# A nanobody against Ribonuclease P protein component 2

The starting design was a nanobody that lay with its long CDR3 loop across the strands of its target, Ribonuclease P protein component 2 from Euryarchaeota. Every structure and binding outcome here was computed, and none was measured.

Target sequence: MKNLPSSLRERKRYVAFEVLSAEKISRSELINEILASASSLLGDVGANLCNLWVLNFDGKRGVLRCAHDRVSMVRAALATINRVQGVRVGIHVLGTSGTVKKITETFMIQVDHTP

Starting nanobody, numbered sequentially along the chain: QVQLVESGGGLVQAGGSLRLSCAVSGRTSLRYGVGWFRQAPGKEREFVAGISWSGGSTYVADSAKGRFTISRDNAKNSVYLQMDSLKPEDTALYYCAAGVFFGDFVSYDEDDYAYWGQGTQVTVSS

Predicted complex (target, then binder):
Amino acid sequence: MKNLPSSLRERKRYVAFEVLSAEKISRSELINEILASASSLLGDVGANLCNLWVLNFDGKRGVLRCAHDRVSMVRAALATINRVQGVRVGIHVLGTSGTVKKITETFMIQVDHTP
Amino acid sequence: QVQLVESGGGLVQAGGSLRLSCAVSGRTSLRYGVGWFRQAPGKEREFVAGISWSGGSTYVADSAKGRFTISRDNAKNSVYLQMDSLKPEDTALYYCAAGVFFGDFVSYDEDDYAYWGQGTQVTVSS
Repeated sequence: MKNLPSSLRERKRYVAFEVLSAEKISRSELINEILASASSLLGDVGANLCNLWVLNFDGKRGVLRCAHDRVSMVRAALATINRVQGVRVGIHVLGTSGTVKKITETFMIQVDHTP
Repeated sequence: QVQLVESGGGLVQAGGSLRLSCAVSGRTSLRYGVGWFRQAPGKEREFVAGISWSGGSTYVADSAKGRFTISRDNAKNSVYLQMDSLKPEDTALYYCAAGVFFGDFVSYDEDDYAYWGQGTQVTVSS
């Protein structure tokens, strides 16, 4: 599997998102809710095909990775989330990219500079 | 702009040791996890070892487990790969790469790393 030709390897997309909430949301609770939403919307098989992985989250903004052809489904899963651990939230997609460098330079520049 | 410069490669006999260095410069205020990857001729690039920003988590690929040790010195903005008991199959171009990962997480996937060095050649003769 890992030795497949490049034309056959899974392609990825990176999604930058922002959580709008009056209270801080922990990374682990947000990840659990994202995965639960994906399973609820798509079924366990459909959620697994998304290859969802949250790379980082600073309490407000984060980046996740998914399969390149699953971005619309992932956006739908994010859009259905309105509560995390009883706290009302909204999750907005800031942008998508085929490369983590572009997402990092466009959206994550403020993560390490905010005290 | 973040720049990574590898050094410490060279020719070594099987069973020998090398220490690779990865110097990180530029926007060093960003918290970077660092991974080492290698590419042998005719092969795909593969993960070798990684270290979180904090240094609290390290990861070593199965092919190098017990032989390679990764460490970092944040005062020097440098990451090191100590390679012991080298084998001819360790011959490759070695790259360091930097990515933003939260906490003690470090990815095995090269696509998750935003910045890359030019590579340093390691050649292990029998």

CDR3 supplied nearly the whole interface. Its Asp109, Asp111 and Asp112 faced the target's Lys12 and Arg65, while its Phe102 and Phe105 covered the area around target Trp53, Leu55 and Asn56. Binder Ala114 and Tyr115 rested against a target helix at Lys101. Each trial mutated the best design so far, called the parent.

## The helix-facing end of CDR3

Trial 1, Ala114Trp, was predicted to be very harmful. The alanine had touched target Lys101, and with tryptophan the model found no reliable placement for the nanobody. There may have been no room for so large a ring.

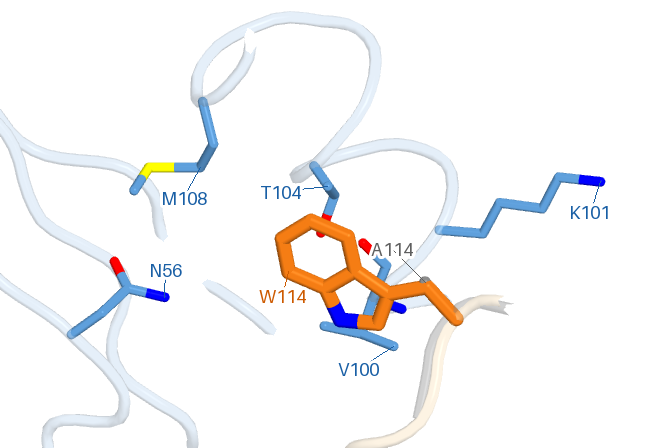
Ala114Trp is laid onto the parent's pose near target Lys101 and Thr104, with the old side chain gray, the new one orange and target residues blue. Dashes in these pictures mark polar contacts in a single prediction; the text counts only contacts that most of the models share.

Trial 2 combined Asp109Trp with Ala114Val and came out far behind in the prediction. The aspartate had formed salt bridges with target Lys12 and Arg65, which tryptophan cannot do, and valine added bulk beside Lys101. No dependable pose emerged, and either mutation could have been responsible.

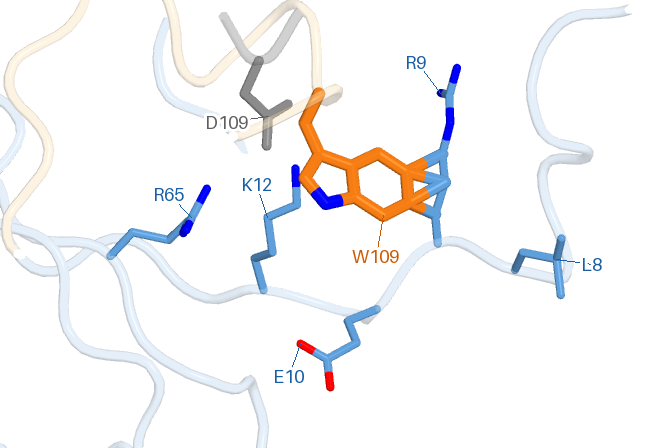
Asp109Trp is shown with target Arg9, Lys12 and Arg65.

## Around target Asn56

In trial 3, Val100Phe with Val106Ile was computed to be favorable, and the pair entered the parent. Binder position 100 kept its backbone hydrogen bond to target Asn56, and the new ring reached target Thr104 and Ile109. Position 106 had no lasting contact before or after. The added packing is the likelier explanation, although neither mutation was tested alone.

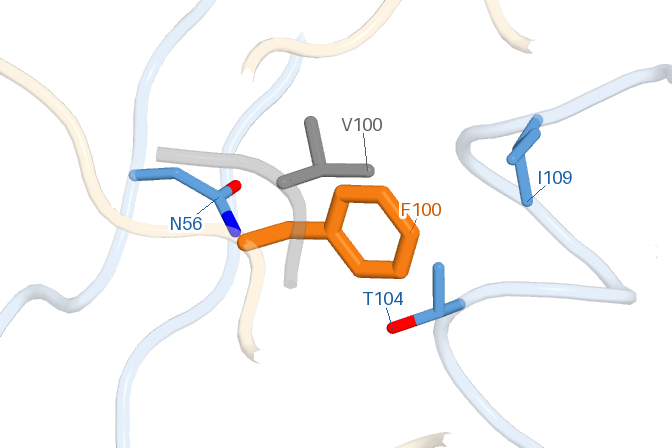
Val100Phe is shown with target Asn56, Thr104 and Ile109.

Trial 4, Phe102Ser, was predicted to be helpful and was carried forward. Like the phenylalanine, serine lay against target Arg27 and Asn56 and made a backbone-to-backbone hydrogen bond with Leu55. It also added a hydrogen bond to the backbone of target Phe57, suggesting that a small polar group suited this strand edge better than a ring.

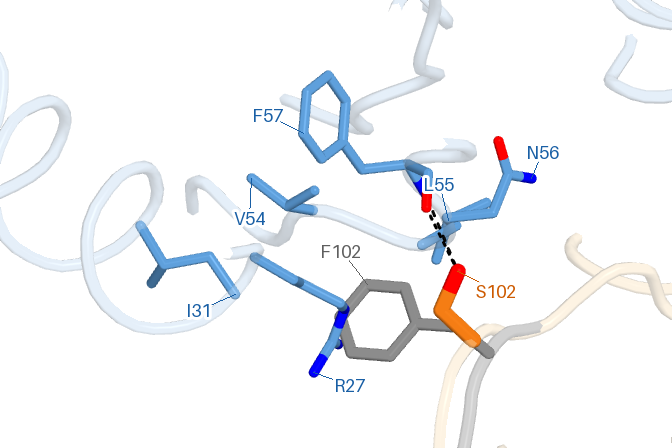
Phe102Ser is shown with target Arg27, Leu55, Asn56 and Phe57.

## CDR2

Trial 5 made Trp53Ser in the binder's CDR2 and was predicted to be harmless, with about the same result as the parent. Neither side chain held a steady contact with the target. The parent kept its tryptophan.

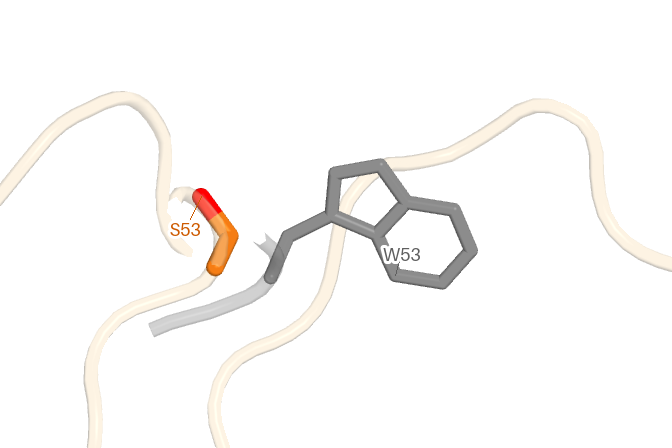
Binder Trp53Ser is shown, with no target residue close enough to draw.

## Where the target's strands meet its helix

Trial 6, Phe100Asn, left the nanobody less likely to bind, by the model. Asparagine preserved the backbone hydrogen bond to target Asn56 and leaned against that residue, but no longer reached Thr104 and Ile109. This supported the idea that the ring's nonpolar packing mattered.

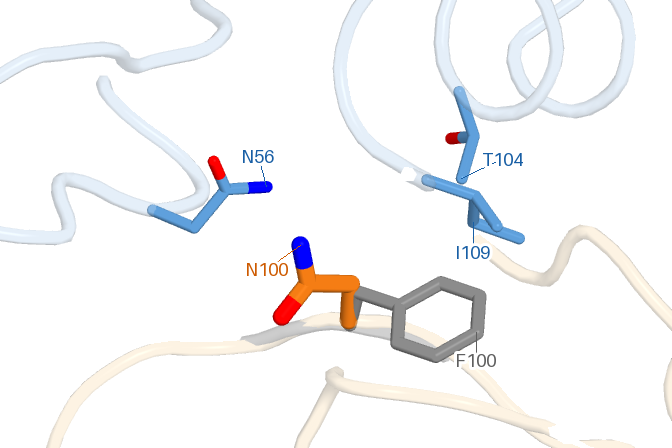
Phe100Asn is shown with target Asn56, Thr104 and Ile109.

Trial 7 paired Leu30Ser in CDR1 with Phe101Asn and was computed to be strongly unfavorable. The leucine had rested on target Met108 and the phenylalanine on Leu55, and their polar replacements only grazed the surface. Binder Phe100 picked up Leu55 but lost its bond to Asn56, while Ser102 lost its Arg27 contact and its backbone bond to Leu55. Removing these hydrophobic supports apparently unsettled the loop, though their shares could not be separated.

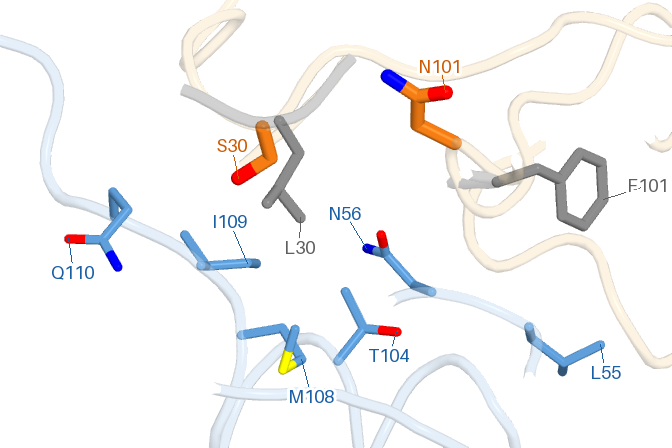
Leu30Ser and Phe101Asn are shown with target Leu55, Asn56, Met108 and Ile109.

## Along the target's strands

Trial 8, Asp112Ile, came out far behind in the prediction. The aspartate had hydrogen-bonded to target Tyr14, touched Leu55 and formed a salt bridge with Arg65. Isoleucine can supply neither polar interaction, which may be why the model could not settle on a pose.

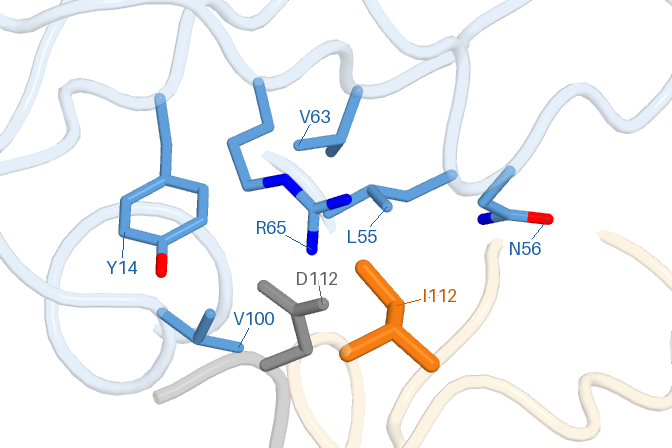
Asp112Ile is shown with target Tyr14, Leu55 and Arg65.

Phe101Tyr, in trial 9, was predicted to be very harmful. The ring still met target Leu55, although binder Leu30 lost touch with Met108. These contacts hardly explain so large a drop; perhaps the added hydroxyl fitted poorly in nonpolar surroundings.

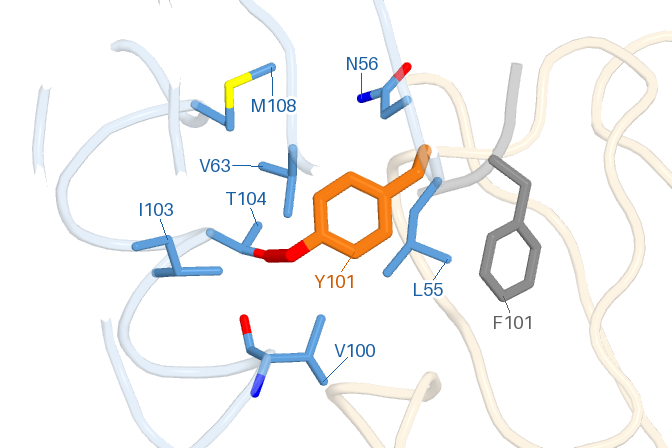
Phe101Tyr is shown with target Leu55, Val63, Ile103 and Met108.

With Phe100Asp in trial 10, the nanobody was much less likely to bind, by the model. The backbone bond to target Asn56 survived, but the packing against Thr104 and Ile109 vanished and the pose shifted. Binder Leu30, Phe101 and Tyr115 stopped packing against target Met108, Leu55 and Glu105, respectively. A charge seemed even less welcome here than the neutral asparagine.

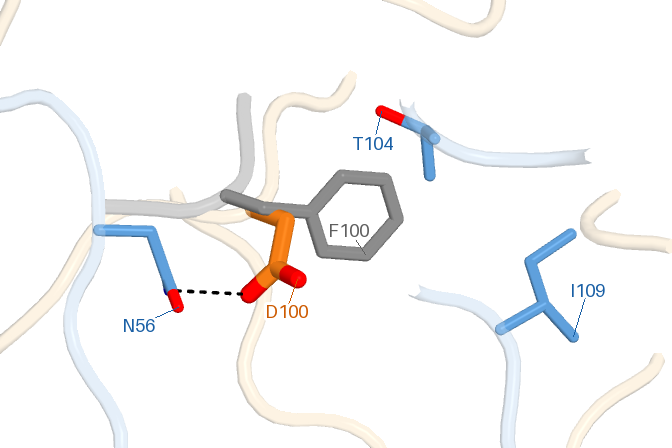
Phe100Asp is shown with target Asn56, Thr104 and Ile109.

## The basic patch and binder Tyr113

Trial 11, Asp111Lys, was computed to be unfavorable. The backbone hydrogen bond to target Tyr14 remained, but the salt bridge and packing with Lys12 disappeared, as did binder Leu30's contact with Met108. Replacing an attracting charge with a repelling one was the probable cause.

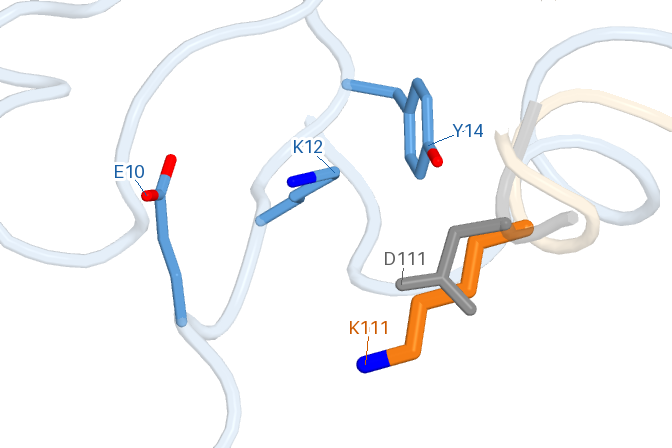
Asp111Lys is shown with target Glu10, Lys12 and Tyr14.

Asp109Gly, in trial 12, also came out behind in the prediction. Glycine gave up the salt bridges to target Lys12 and Arg65 and made no steady contact in their place. Since no bulk was added, the acid itself appeared to matter, though glycine may also have loosened the loop.

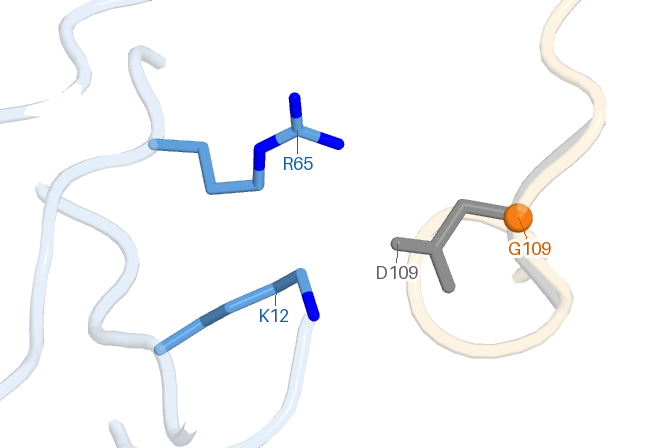
Asp109Gly is shown with target Lys12 and Arg65.

In trial 13, Asp109Tyr with Tyr113Ile was predicted to be very harmful. The mutations removed the charge facing target Lys12 and Arg65 and replaced a ring that only brushed target Val100. The model gave no trustworthy pose, so neither could be singled out.

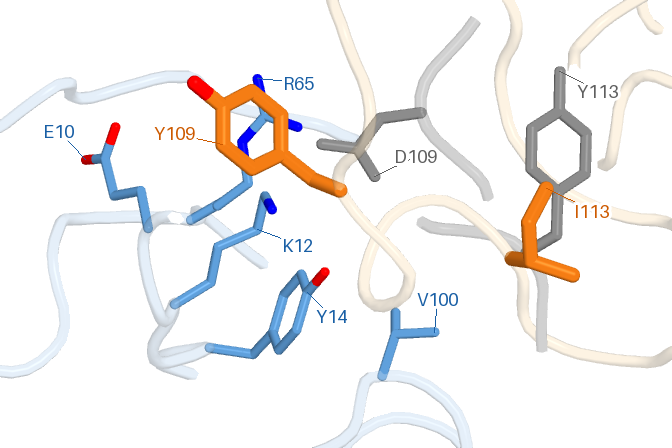
Asp109Tyr and Tyr113Ile are laid onto the parent's pose near target Lys12, Arg65 and Val100.

Trial 14, Tyr113Ala, was computed to be strongly unfavorable. Both side chains merely skimmed target Val100, yet the pose moved. Binder Leu30 and Tyr32 gained contacts with target Thr104, and Phe100 traded its Asn56 bond for packing against Leu55. Binder Phe101 lost Leu55, and Ser102 lost Arg27. The tyrosine may therefore have been supporting the shape of CDR3.

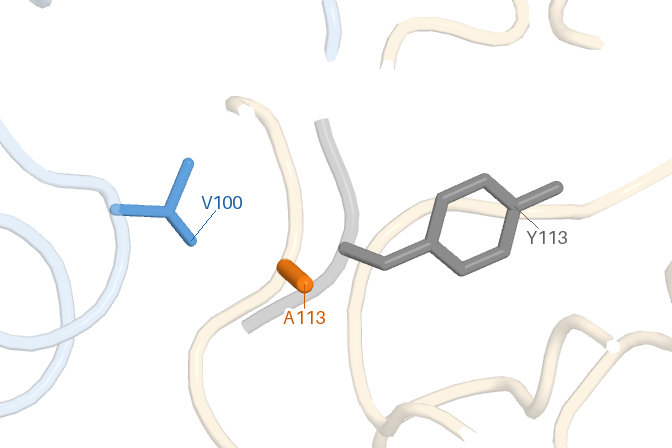
Tyr113Ala is shown with target Val100.

## From target Trp53 to Lys12

Trial 15, Phe105Glu, came out ahead in the prediction and joined the parent. The phenylalanine had covered target Trp53 and Leu55. Glutamate still lay against Trp53, hydrogen-bonded to it and formed a salt bridge with target Arg27. Binder Phe101, Ser107 and Asp112 also gained contact with that tryptophan. What looked like a hydrophobic site seemed to reward a side chain that could engage its polar groups as well.

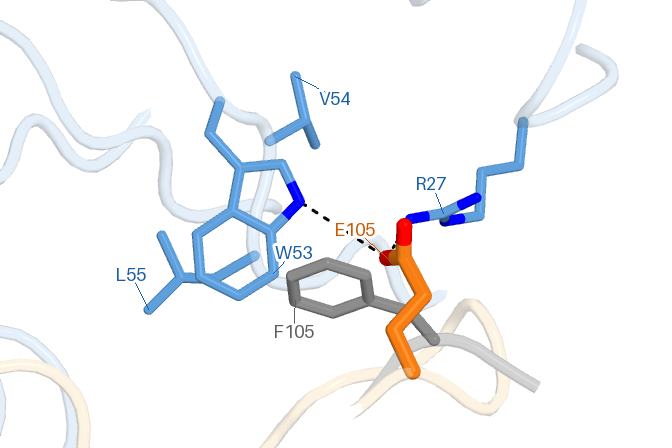
Phe105Glu is shown with target Arg27, Trp53 and Leu55.

Asp109Asn with Asp111Gly, in trial 16, made binding much less likely, by the model. Neither position kept its salt bridge to target Lys12, and the asparagine only grazed Arg65. Gly111 retained the backbone hydrogen bond to target Tyr14, and binder Asp112 gained one, but these apparently could not replace the lost charges.

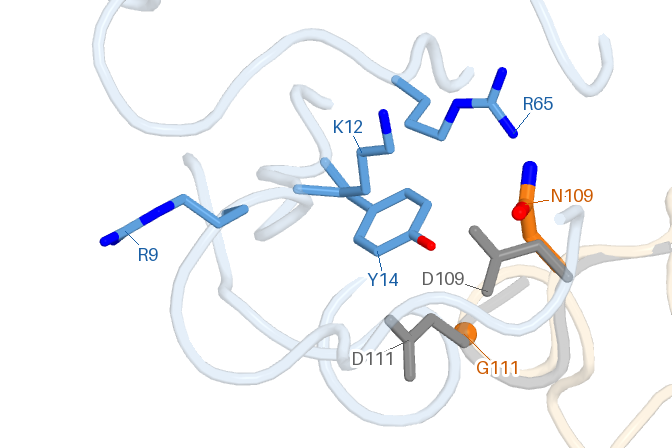
Asp109Asn and Asp111Gly are shown with target Lys12, Tyr14 and Arg65.

Trial 17 combined Phe101Trp with Tyr113His and was predicted to be very harmful. The larger ring at 101 kept target Leu55 but lost Trp53, while histidine, like tyrosine, scarcely reached target Val100. Both positions had been sensitive alone, so either could have contributed.

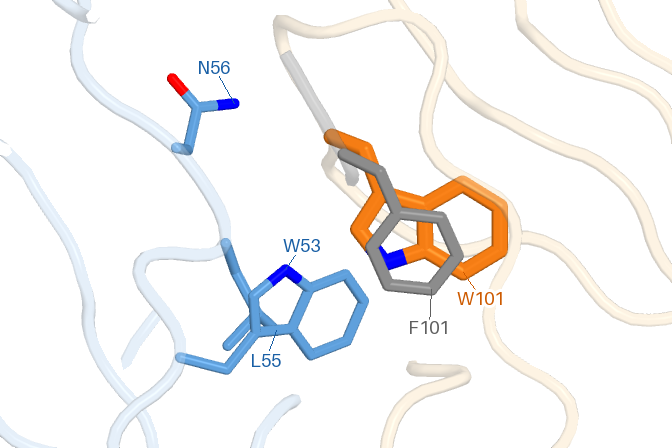
Phe101Trp is shown with target Trp53, Leu55 and Asn56.

## The whole interface

The best design came from trial 15 and carried Val100Phe, Phe102Ser, Phe105Glu and Val106Ile. It came out far ahead of the start in the prediction, with a confidently modelled interface.

Final sequence: QVQLVESGGGLVQAGGSLRLSCAVSGRTSLRYGVGWFRQAPGKEREFVAGISWSGGSTYVADSAKGRFTISRDNAKNSVYLQMDSLKPEDTALYYCAAGFFSGDEISYDEDDYAYWGQGTQVTVSS

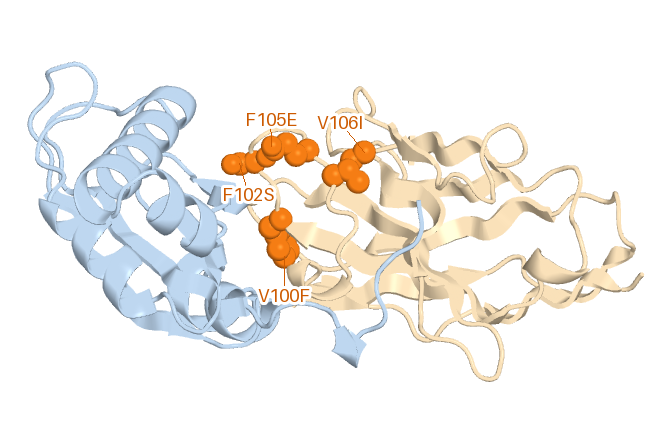
The final complex is shown with the target pale blue, the binder pale orange and the side chains that differ from the start as orange spheres.

For this target, the predictions favored acids facing its basic residues: binder Asp109 and Asp111 at Lys12, Asp112 at Arg65, and Glu105 at Arg27 beside Trp53. Binder Glu110 also paired with target Arg9, though it was never varied.

Between these charged sites, they favored hydrophobic packing, with binder Phe100 against target Thr104 and Ile109, Phe101 against Trp53 and Leu55, and Leu30 against Met108. A small hydrogen-bonding serine at binder position 102 suited the strand edge, while Ala114 and Tyr115 met the target helix at Lys101.

The predictions argued against removing or reversing the charges at binder positions 109, 111 and 112, placing polar side chains at 100, enlarging Phe101, or adding bulk at 114. They also favored keeping binder Tyr113, despite how little of the target it touched.